The target is a phosphomannomutase from Rhodobacterales, possibly a single domain of it, and the binder is a 124-residue nanobody. All structures and changes in binding described here are computational predictions, not confirmed by measurement.

Target sequence: MFTIEHEFDSTVITLVDEGQVPLQEDVVVNGFEECITVEQYDTRLNQIQKITLSIAQMRDLGAAISLPEGVYSRSDALPSGALTSDTQSSDTQS

Starting design: QVQLVESVGGLVQPGDSLRLSCAASGPDFDKLGMAWFRQVPGKEREFVSHIRRDGGTLYADSVEGRFTISRDSAKRTVYLQMNTLAPEDTAAYYCAASSFRALRMRHDGQYESWGQGTLVTVSS

In silico complex, binder last:
């Protein structure tokens, strides 16, 4: 689930992991006029980690994970050398 | 960074109540989440309670129903009302503050500012 709060000069999106264990720590996404920051508590280092993304990078991430090949699955964990994407093979028609 | 100062704790009997306060000095109190942690000597610091800037609250299972966190923006103060105290509640109590906007704020590494701590002793 997520919440969105609007501040004077930013938007704050909080992502709360639900459902399947192990659950990840909350992710805080701060949207500014020119960039986006993503923050998460790192349990191993006992500190908050932060990365900065451009708005374009965030959009590219959203687009990538919307594709089947952009998300890891057990069926995609085939033996090395398997190229099973039908949309990307230009060398063969099987 | 905000500076945090806890009220004087105390020595109480089992079943008693005690209220701790934590005064914040510095900018932007209304933008901070506030928390209480406690530590028994020789043990790791334990989460007690958190209150969000919007007033939403979170409690450790061991204190839920007995302890209440609250805040007063006009006085720039956070409170911990401790009811039905037991010997296992004996600890140094620490006030903490963070600008981090997570909902599950249970880890001490999520907090940026800390008070010096105040001792609460529940006699057995």
């Amino acid at each position: 689930m997520f919440t969105i709060e609007h501040e004077f000069d930013s938007t704050v999106i909080t992502l709360v992991d639900e459902g399947q264990v192990p659950l990840q720590e909350d992710v805080v996404v701060n949207g500014f006029e020119e960039c986006i920051t993503v923050e998460q508590y790192d349990t191993r280092l006992n500190q908050i980690q932060k990365i900065t993304l451009s708005i374009a990078q965030m959009r590219d991430l959203g687009a990538a994970i919307s594709l089947p090949e952009g998300v890891y699955s057990r069926s995609d964990a085939l033996p090395s050398g398997a190229l099973t994407s039908d949309t990307q093979s230009s060398d063969t028609q099987s | 960074q905000v500076q945090l100062v806890e009220s004087v704790g105390g020595l109480v009997q089992p079943g008693d109540s005690l209220r701790l306060s934590c005064a914040a000095s510095g900018p932007d109190f209304d933008k901070l989440g506030m928390a209480w942690f406690r530590q028994v000597p020789g043990k790791e610091r334990e989460f007690v309670s958190h209150i969000r800037r919007d007033g939403g609250t979170l409690y450790a299972d061991s204190v839920e129903g007995r302890f209440t966190i609250s805040r007063d923006s006009a006085k720039r103060t956070v409170y911990l009302q401790m009811n039905t105290l037991a010997p296992e509640d004996t600890a140094a109590y620490y006030c903490a503050a963070s600008s981090f906007r997570a909902l599950r704020m249970r880890h001490d590494g999520q907090y940026e500012s800390w008070g010096q701590g105040t001792l609460v002793t529940v006699s057995s």

Residues are numbered sequentially along each chain, not by an antibody scheme. The nanobody sits against a set of target strands and nearby acidic loops, mainly through CDR3. Its Phe100 rests on the target's Val28, Glu39, Gln40 and Ile48. Arg101 forms salt bridges with the target's Glu5 and Glu7, lies against Val12 and Val28, and hydrogen-bonds through its backbone to Thr14.

Further along CDR3, Ala102, Leu103 and Arg104 gather around the target's Asp26, with Leu103 also touching Val16. His107 and Gln110 lean on the target's Tyr41, while Asp108 and the Gly109 backbone hydrogen-bond to its Asn46. From CDR2, Arg53 pairs with the target's Glu7, and Asp54 sits near the similarly charged Glu5.

Each step makes substitutions in the incumbent, the best binder up to that point.

## Step 1: positions 104 and 108

With Arg104His and Asp108Thr, predicted binding goes up. Arg104 had formed a salt bridge with the target's Asp26 and a hydrogen bond to its Gln24 backbone. His104 gives these up but keeps the backbone bond to Asp26, hydrogen-bonds to it through the side chain, and lies against both Asp26 and Val16. Thr108 preserves the bond to the target's Asn46 while removing a negative charge, which may suit so acidic a partner. Neither substitution can be credited alone, and both are carried forward.

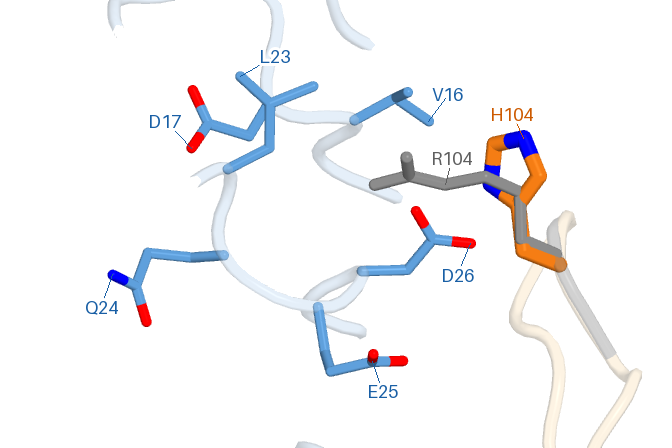
Arg104His near the target's Val16, Gln24 and Asp26, with the old side chain in gray, the new one in orange and target residues in blue. Dashes in these pictures mark polar contacts in a single prediction; the text counts only contacts that most of the models share.

## Step 2: positions 54 and 102

The predicted effect of Asp54His and Ala102His, judged against the incumbent, is a large reduction in binding. The variant has no reliable placement on the target. Removing the charge of Asp54 from beside the target's Glu5 looks harmless in principle, whereas a histidine ring may not fit where Ala102 met the target's Asp26. Without a dependable structure, this remains conjecture.

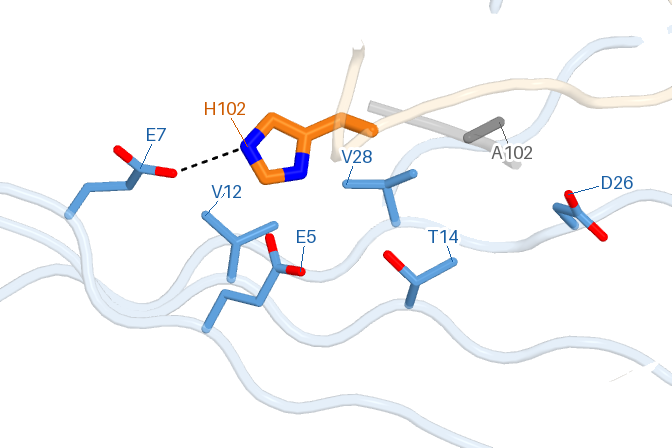
Ala102His with the target's Thr14, Asp26 and Val28 among the residues drawn.

## Step 3: positions 103 and 108

The variant with Leu103Ser and Thr108Gln shows reduced binding in the model. Ser103 retains the backbone bond to the target's Asp26 but loses leucine's nonpolar contact with Val16. The longer Gln108 finds no stable partner, and the binder's Gly109 also lets go of the target's Asn46. A new hydrogen bond from the binder's His107 to the target's Glu25 apparently does not compensate.

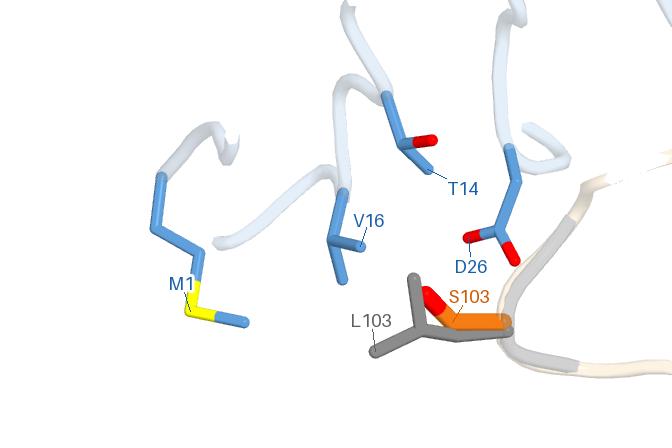
Leu103Ser near the target's Met1, Thr14, Val16 and Asp26.

## Step 4: positions 103 and 107

Leu103Phe and His107Gly are expected to make the binder superior to the incumbent. Where leucine reached only the target's Val16, the phenyl ring spreads over Met1, Thr3, Thr14 and Val16, with the backbone bond to Asp26 intact. Gly107 gives up histidine's contact with the target's Tyr41 and only grazes the surface. Elsewhere, the binder's His104 leaves Val16, and its Asp54 is no longer close to Glu5.

Broader coverage of the strands by the ring is a plausible source of the gain, though glycine may also let the loop settle differently. Both substitutions join the incumbent.

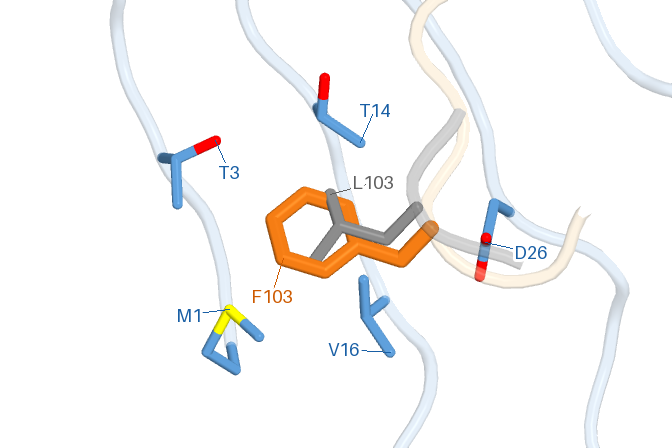
Leu103Phe with the target's Met1, Thr3, Thr14, Val16 and Asp26.

## Step 5: positions 108 and 110

According to the structural model, Thr108Tyr and Gln110Val greatly decrease binding. Tyr108 still hydrogen-bonds to the target's Asn46 and now rests against it, while Val110 adds Ile48 to the existing contact with Tyr41. The one bond lost runs from the binder's Gly109 backbone to Asn46. That may signal a distorted turn, but the contacts do not explain so large a drop.

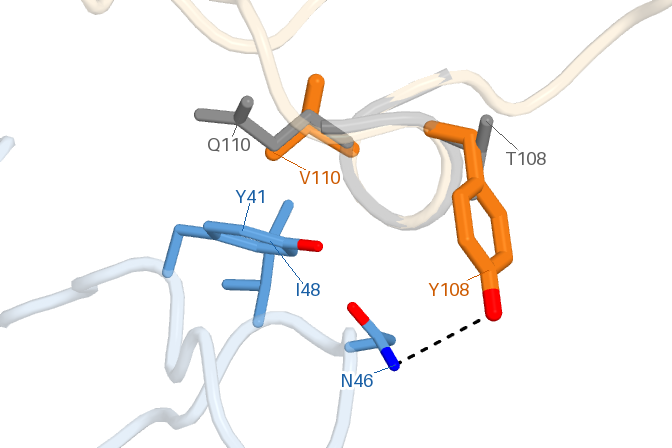
Thr108Tyr and Gln110Val beside the target's Tyr41, Asn46 and Ile48.

## Step 6: positions 101 and 107

Arg101Tyr with Gly107Leu gives a binder predicted to be far looser than the incumbent. No trustworthy bound arrangement emerges. Tyrosine cannot replace arginine's salt bridges to the target's Glu5 and Glu7, and leucine adds bulk where glycine only skimmed Tyr41 and Asn46. Either could contribute.

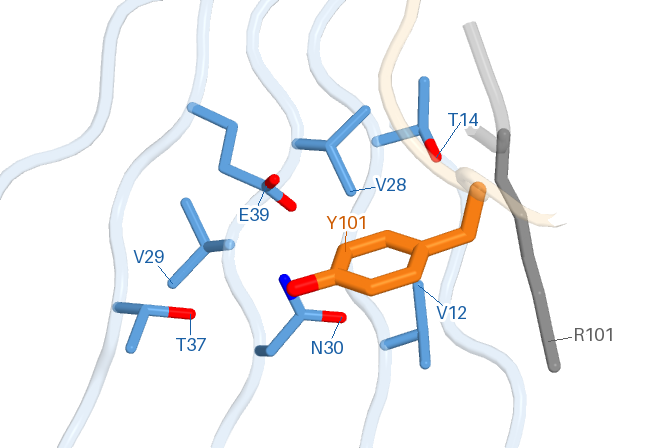
Arg101Tyr, with the variant laid onto the earlier design's pose, near the target's Val12, Thr14, Val28 and Glu39.

## Step 7: positions 101 and 107

With Arg101Ala and Gly107Asn, predicted binding goes down sharply. Again the model cannot place the binder with confidence. Alanine lacks both the charge that engaged the target's Glu5 and Glu7 and the long stem that lay on Val12. Similar results with a large and a small replacement suggest that the missing arginine matters, although both variants also lose Gly107.

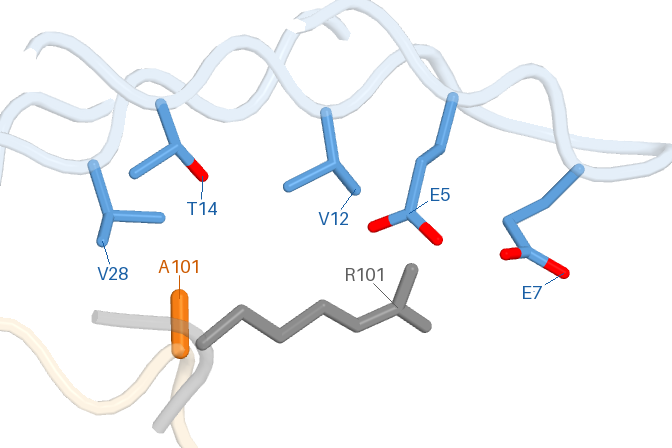
Arg101Ala, with the variant laid onto the earlier design's pose, near the target's Glu5, Glu7, Val12 and Thr14.

## Step 8: positions 100 and 101

The effect of Phe100Met and Arg101Ser on computed binding is a large reduction. Met100 keeps the target's Val28 and Ile48 but misses Glu39. Ser101 holds only the backbone bond to the target's Thr14, losing the salt bridges and the Val12 contact. In CDR2, Arg52 and Arg53 now pair with the target's Glu5, though Asp54 also comes near it. Charge supplied from this other loop seems insufficient to offset the CDR3 losses.

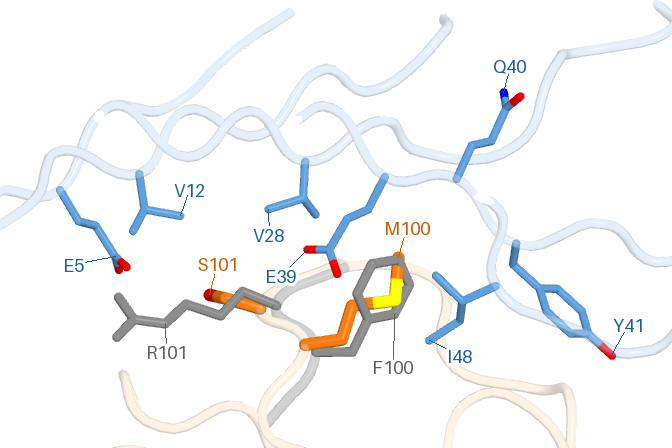
Phe100Met and Arg101Ser with the target's Glu5, Val12, Val28, Glu39 and Ile48.

## Step 9: positions 104 and 108

The variant with His104Trp and Thr108Glu shows much weaker predicted binding. Its position on the target is too uncertain for contacts to be assigned. Tryptophan may be too bulky for the place histidine occupied against the target's Asp26. Glutamate brings a negative charge back to the site facing Asn46, on a longer side chain than the original aspartate.

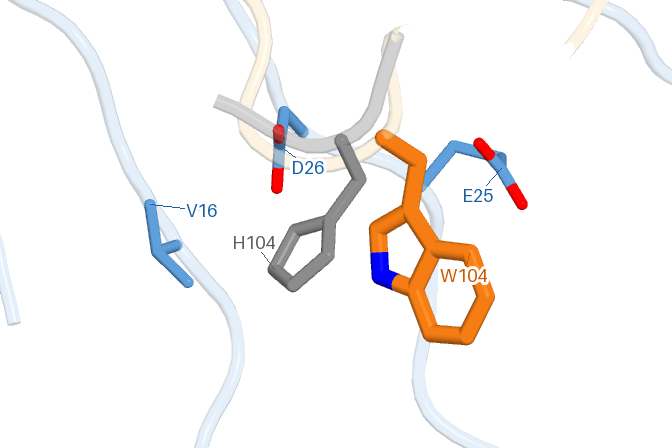
His104Trp, with the variant laid onto the earlier design's pose, beside the target's Val16, Glu25 and Asp26.

## Step 10: positions 100 and 101

Phe100Gln and Arg101Leu are expected to leave the binder inferior to the incumbent. Gln100 touches only the target's Ile48, abandoning Val28 and Glu39. Leu101 mimics arginine's stem on the target's Val12 but loses the salt bridges and the bond to Thr14. The binder's Arg53 picks up Glu5, with Asp54 again close by. The contacts do not make clear why this pair costs less than the one in step 8.

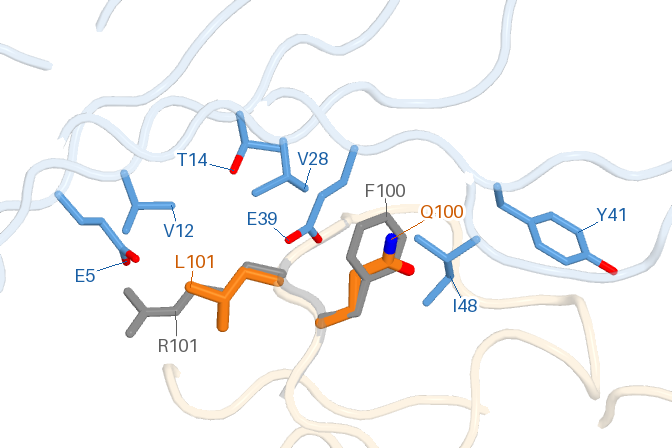
Arg101Leu and Phe100Gln with the target's Glu5, Val12, Val28, Glu39 and Ile48.

## Step 11: positions 102 and 108

In the structural model, Ala102Pro and Thr108Ile strongly decrease binding. Pro102 adds the target's Val28 to alanine's contact with Asp26, but the neighbouring Arg101 loses its backbone bond to Thr14, perhaps because proline constrains the loop. Ile108 is branched like threonine but has no hydroxyl, and the hydrogen bond to the target's Asn46 disappears.

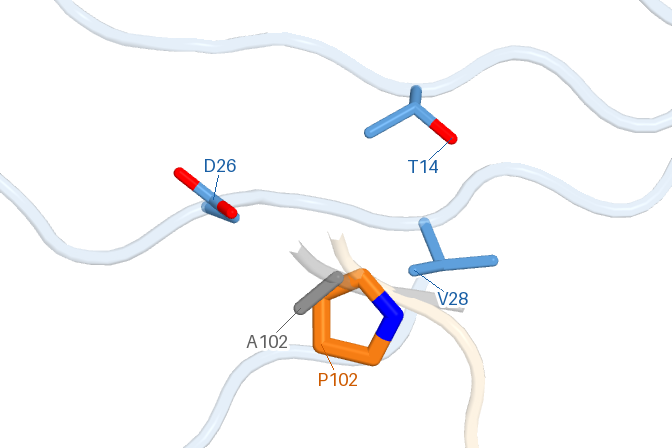
Ala102Pro near the target's Thr14, Asp26 and Val28.

## Step 12: positions 101 and 108

Arg101Gln with Thr108Glu yields a binder predicted to be looser than the incumbent. Gln101 keeps the backbone bond to the target's Thr14, but neither the salt bridges nor the Val12 contact, and the binder's Arg53 again takes up Glu5. Glu108 merely brushes the target's Tyr41 and Asn46. Because this variant still docks with Glu108, that residue alone probably does not account for the uncertain placement in step 9.

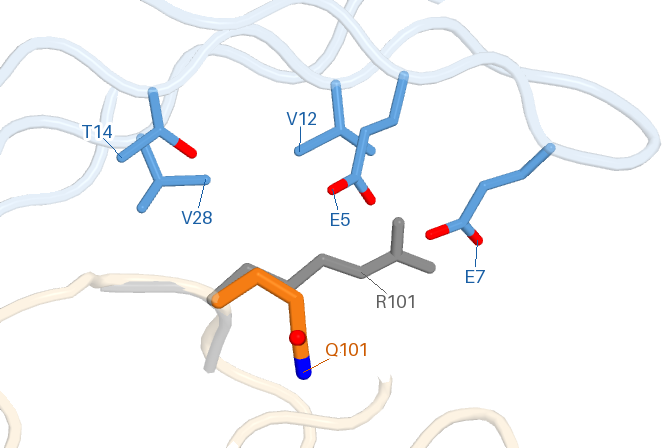
Arg101Gln with the target's Glu5, Glu7, Val12 and Thr14.

## Step 13: positions 103 and 110

With Phe103Ser and Gln110Ile, predicted binding falls steeply. Ser103 adds a side-chain hydrogen bond to the target's Asp26 but uncovers Met1, Thr3, Thr14 and Val16. Its neighbours loosen too: Arg101 loses the target's Val12 and Thr14, and His104 loses its backbone bond to Asp26 while gaining a bond to Glu25. Ile110 rests on the target's Tyr41 as glutamine did. The pattern suggests that the ring at 103 helps seat the surrounding loop.

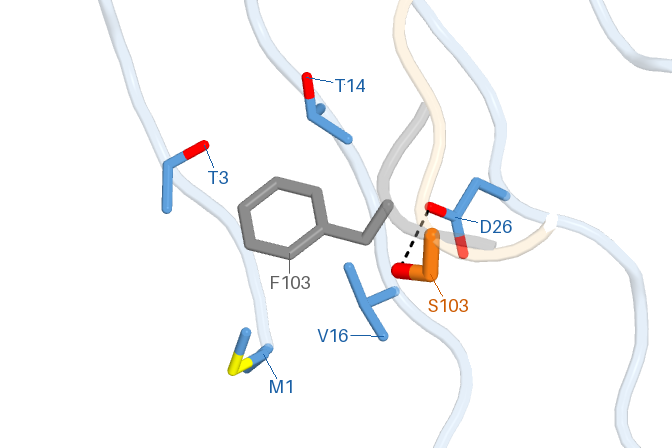
Phe103Ser with the target's Met1, Thr3, Thr14, Val16 and Asp26.

## Step 14: positions 104 and 107

The modelled effect of His104Asn and Gly107Tyr is a large reduction in binding. The binder shifts on the target, and neither new residue makes a lasting contact. Histidine's bonds to the target's Asp26 are gone, and the binder's Phe103 slips off Met1. Asparagine may fail to reproduce the ring's fit, or tyrosine may displace the loop; the two effects cannot be separated.

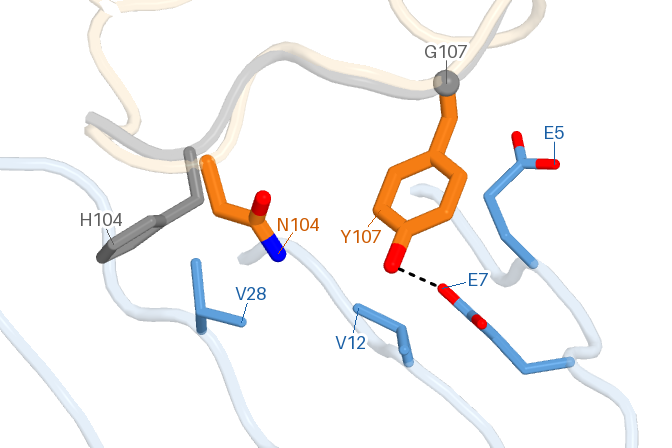
His104Asn and Gly107Tyr, with the old binder laid onto the new pose and the target's Glu5, Glu7, Val12 and Val28 drawn.

## Step 15: positions 100 and 103

The variant with Phe100Leu and Phe103Leu shows reduced predicted binding. Leu100 keeps the target's Val28 and Ile48 but not Glu39. Leu103 keeps the target's Thr14, Val16 and the backbone bond to Asp26, but falls short of Met1 and Thr3. Both sites remain nonpolar, so the loss probably reflects the smaller area that leucine covers.

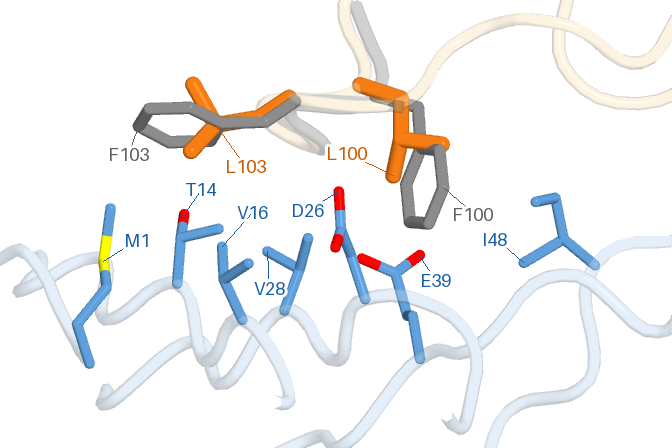
Phe103Leu and Phe100Leu with the target's Met1, Thr14, Val16, Val28, Glu39 and Ile48.

## Step 16: positions 100 and 108

Phe100Leu and Thr108Leu are expected to make the binder far inferior to the incumbent. Leu100 now touches only the target's Val28, and Leu108, whose side chain cannot hydrogen-bond, makes only slight contact with Tyr41 and Asn46. Since step 15 shares Phe100Leu and suffers less, Thr108Leu appears costlier than Phe103Leu in this background.

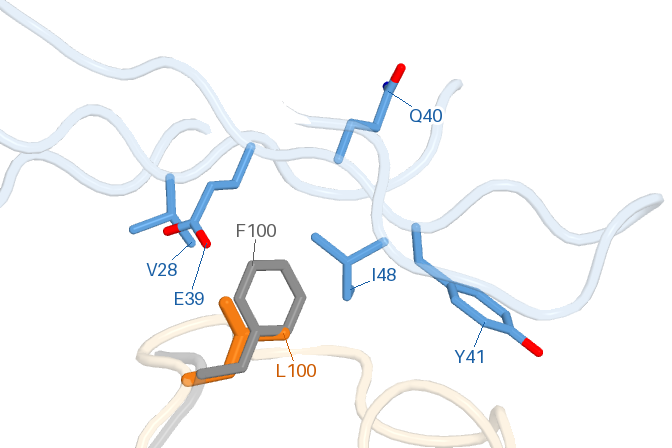
Phe100Leu near the target's Val28, Glu39, Tyr41 and Ile48.

## The final design

The best design overall comes from step 4 and carries Leu103Phe, Arg104His, His107Gly and Asp108Thr. It is predicted to bind far better than the starting design, and its interface is modelled with confidence.

Final sequence: QVQLVESVGGLVQPGDSLRLSCAASGPDFDKLGMAWFRQVPGKEREFVSHIRRDGGTLYADSVEGRFTISRDSAKRTVYLQMNTLAPEDTAAYYCAASSFRAFHMRGTGQYESWGQGTLVTVSS

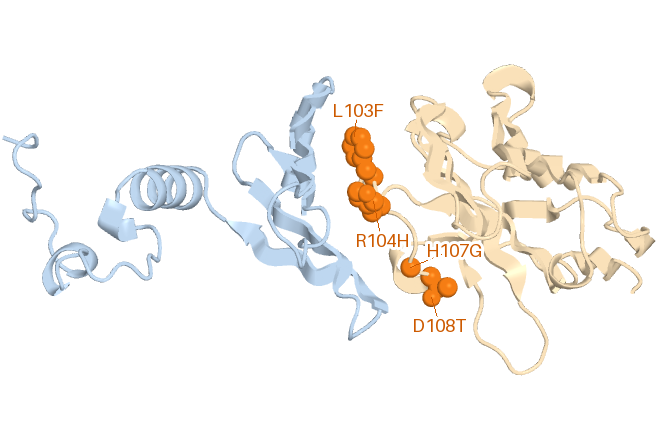
The final complex, with the target in pale blue, the binder in pale orange and the side chains that differ from the start as orange spheres.

## What the target wants

Substitutions were always made in pairs, so preferences at single positions are inferences. The predictions favor phenylalanine at two binder positions: 100, over the target's Val28, Glu39 and Ile48, and 103, over its Met1, Thr3, Thr14 and Val16. Between them they favor Arg101, whose charge meets the target's Glu5 and Glu7 while its stem covers Val12, supported by Arg53 from CDR2. Every variant lacking Arg101 is predicted to bind less well.

Against the target's Asp26, the models prefer a small Ala102 and a hydrogen-bonding His104. Near its Tyr41 and Asn46, they prefer Gly107, a short, neutral, polar Thr108, an undisturbed Gly109 backbone, and Gln110.

The predictions argue against shrinking either aromatic ring or making those sites polar, removing the charge at 101, placing histidine or proline at 102, and putting long or purely nonpolar side chains at 108. Extra contacts are not expected to help when they come at the cost of the CDR3 backbone's hydrogen bonds to the target's Thr14, Asp26 and Asn46.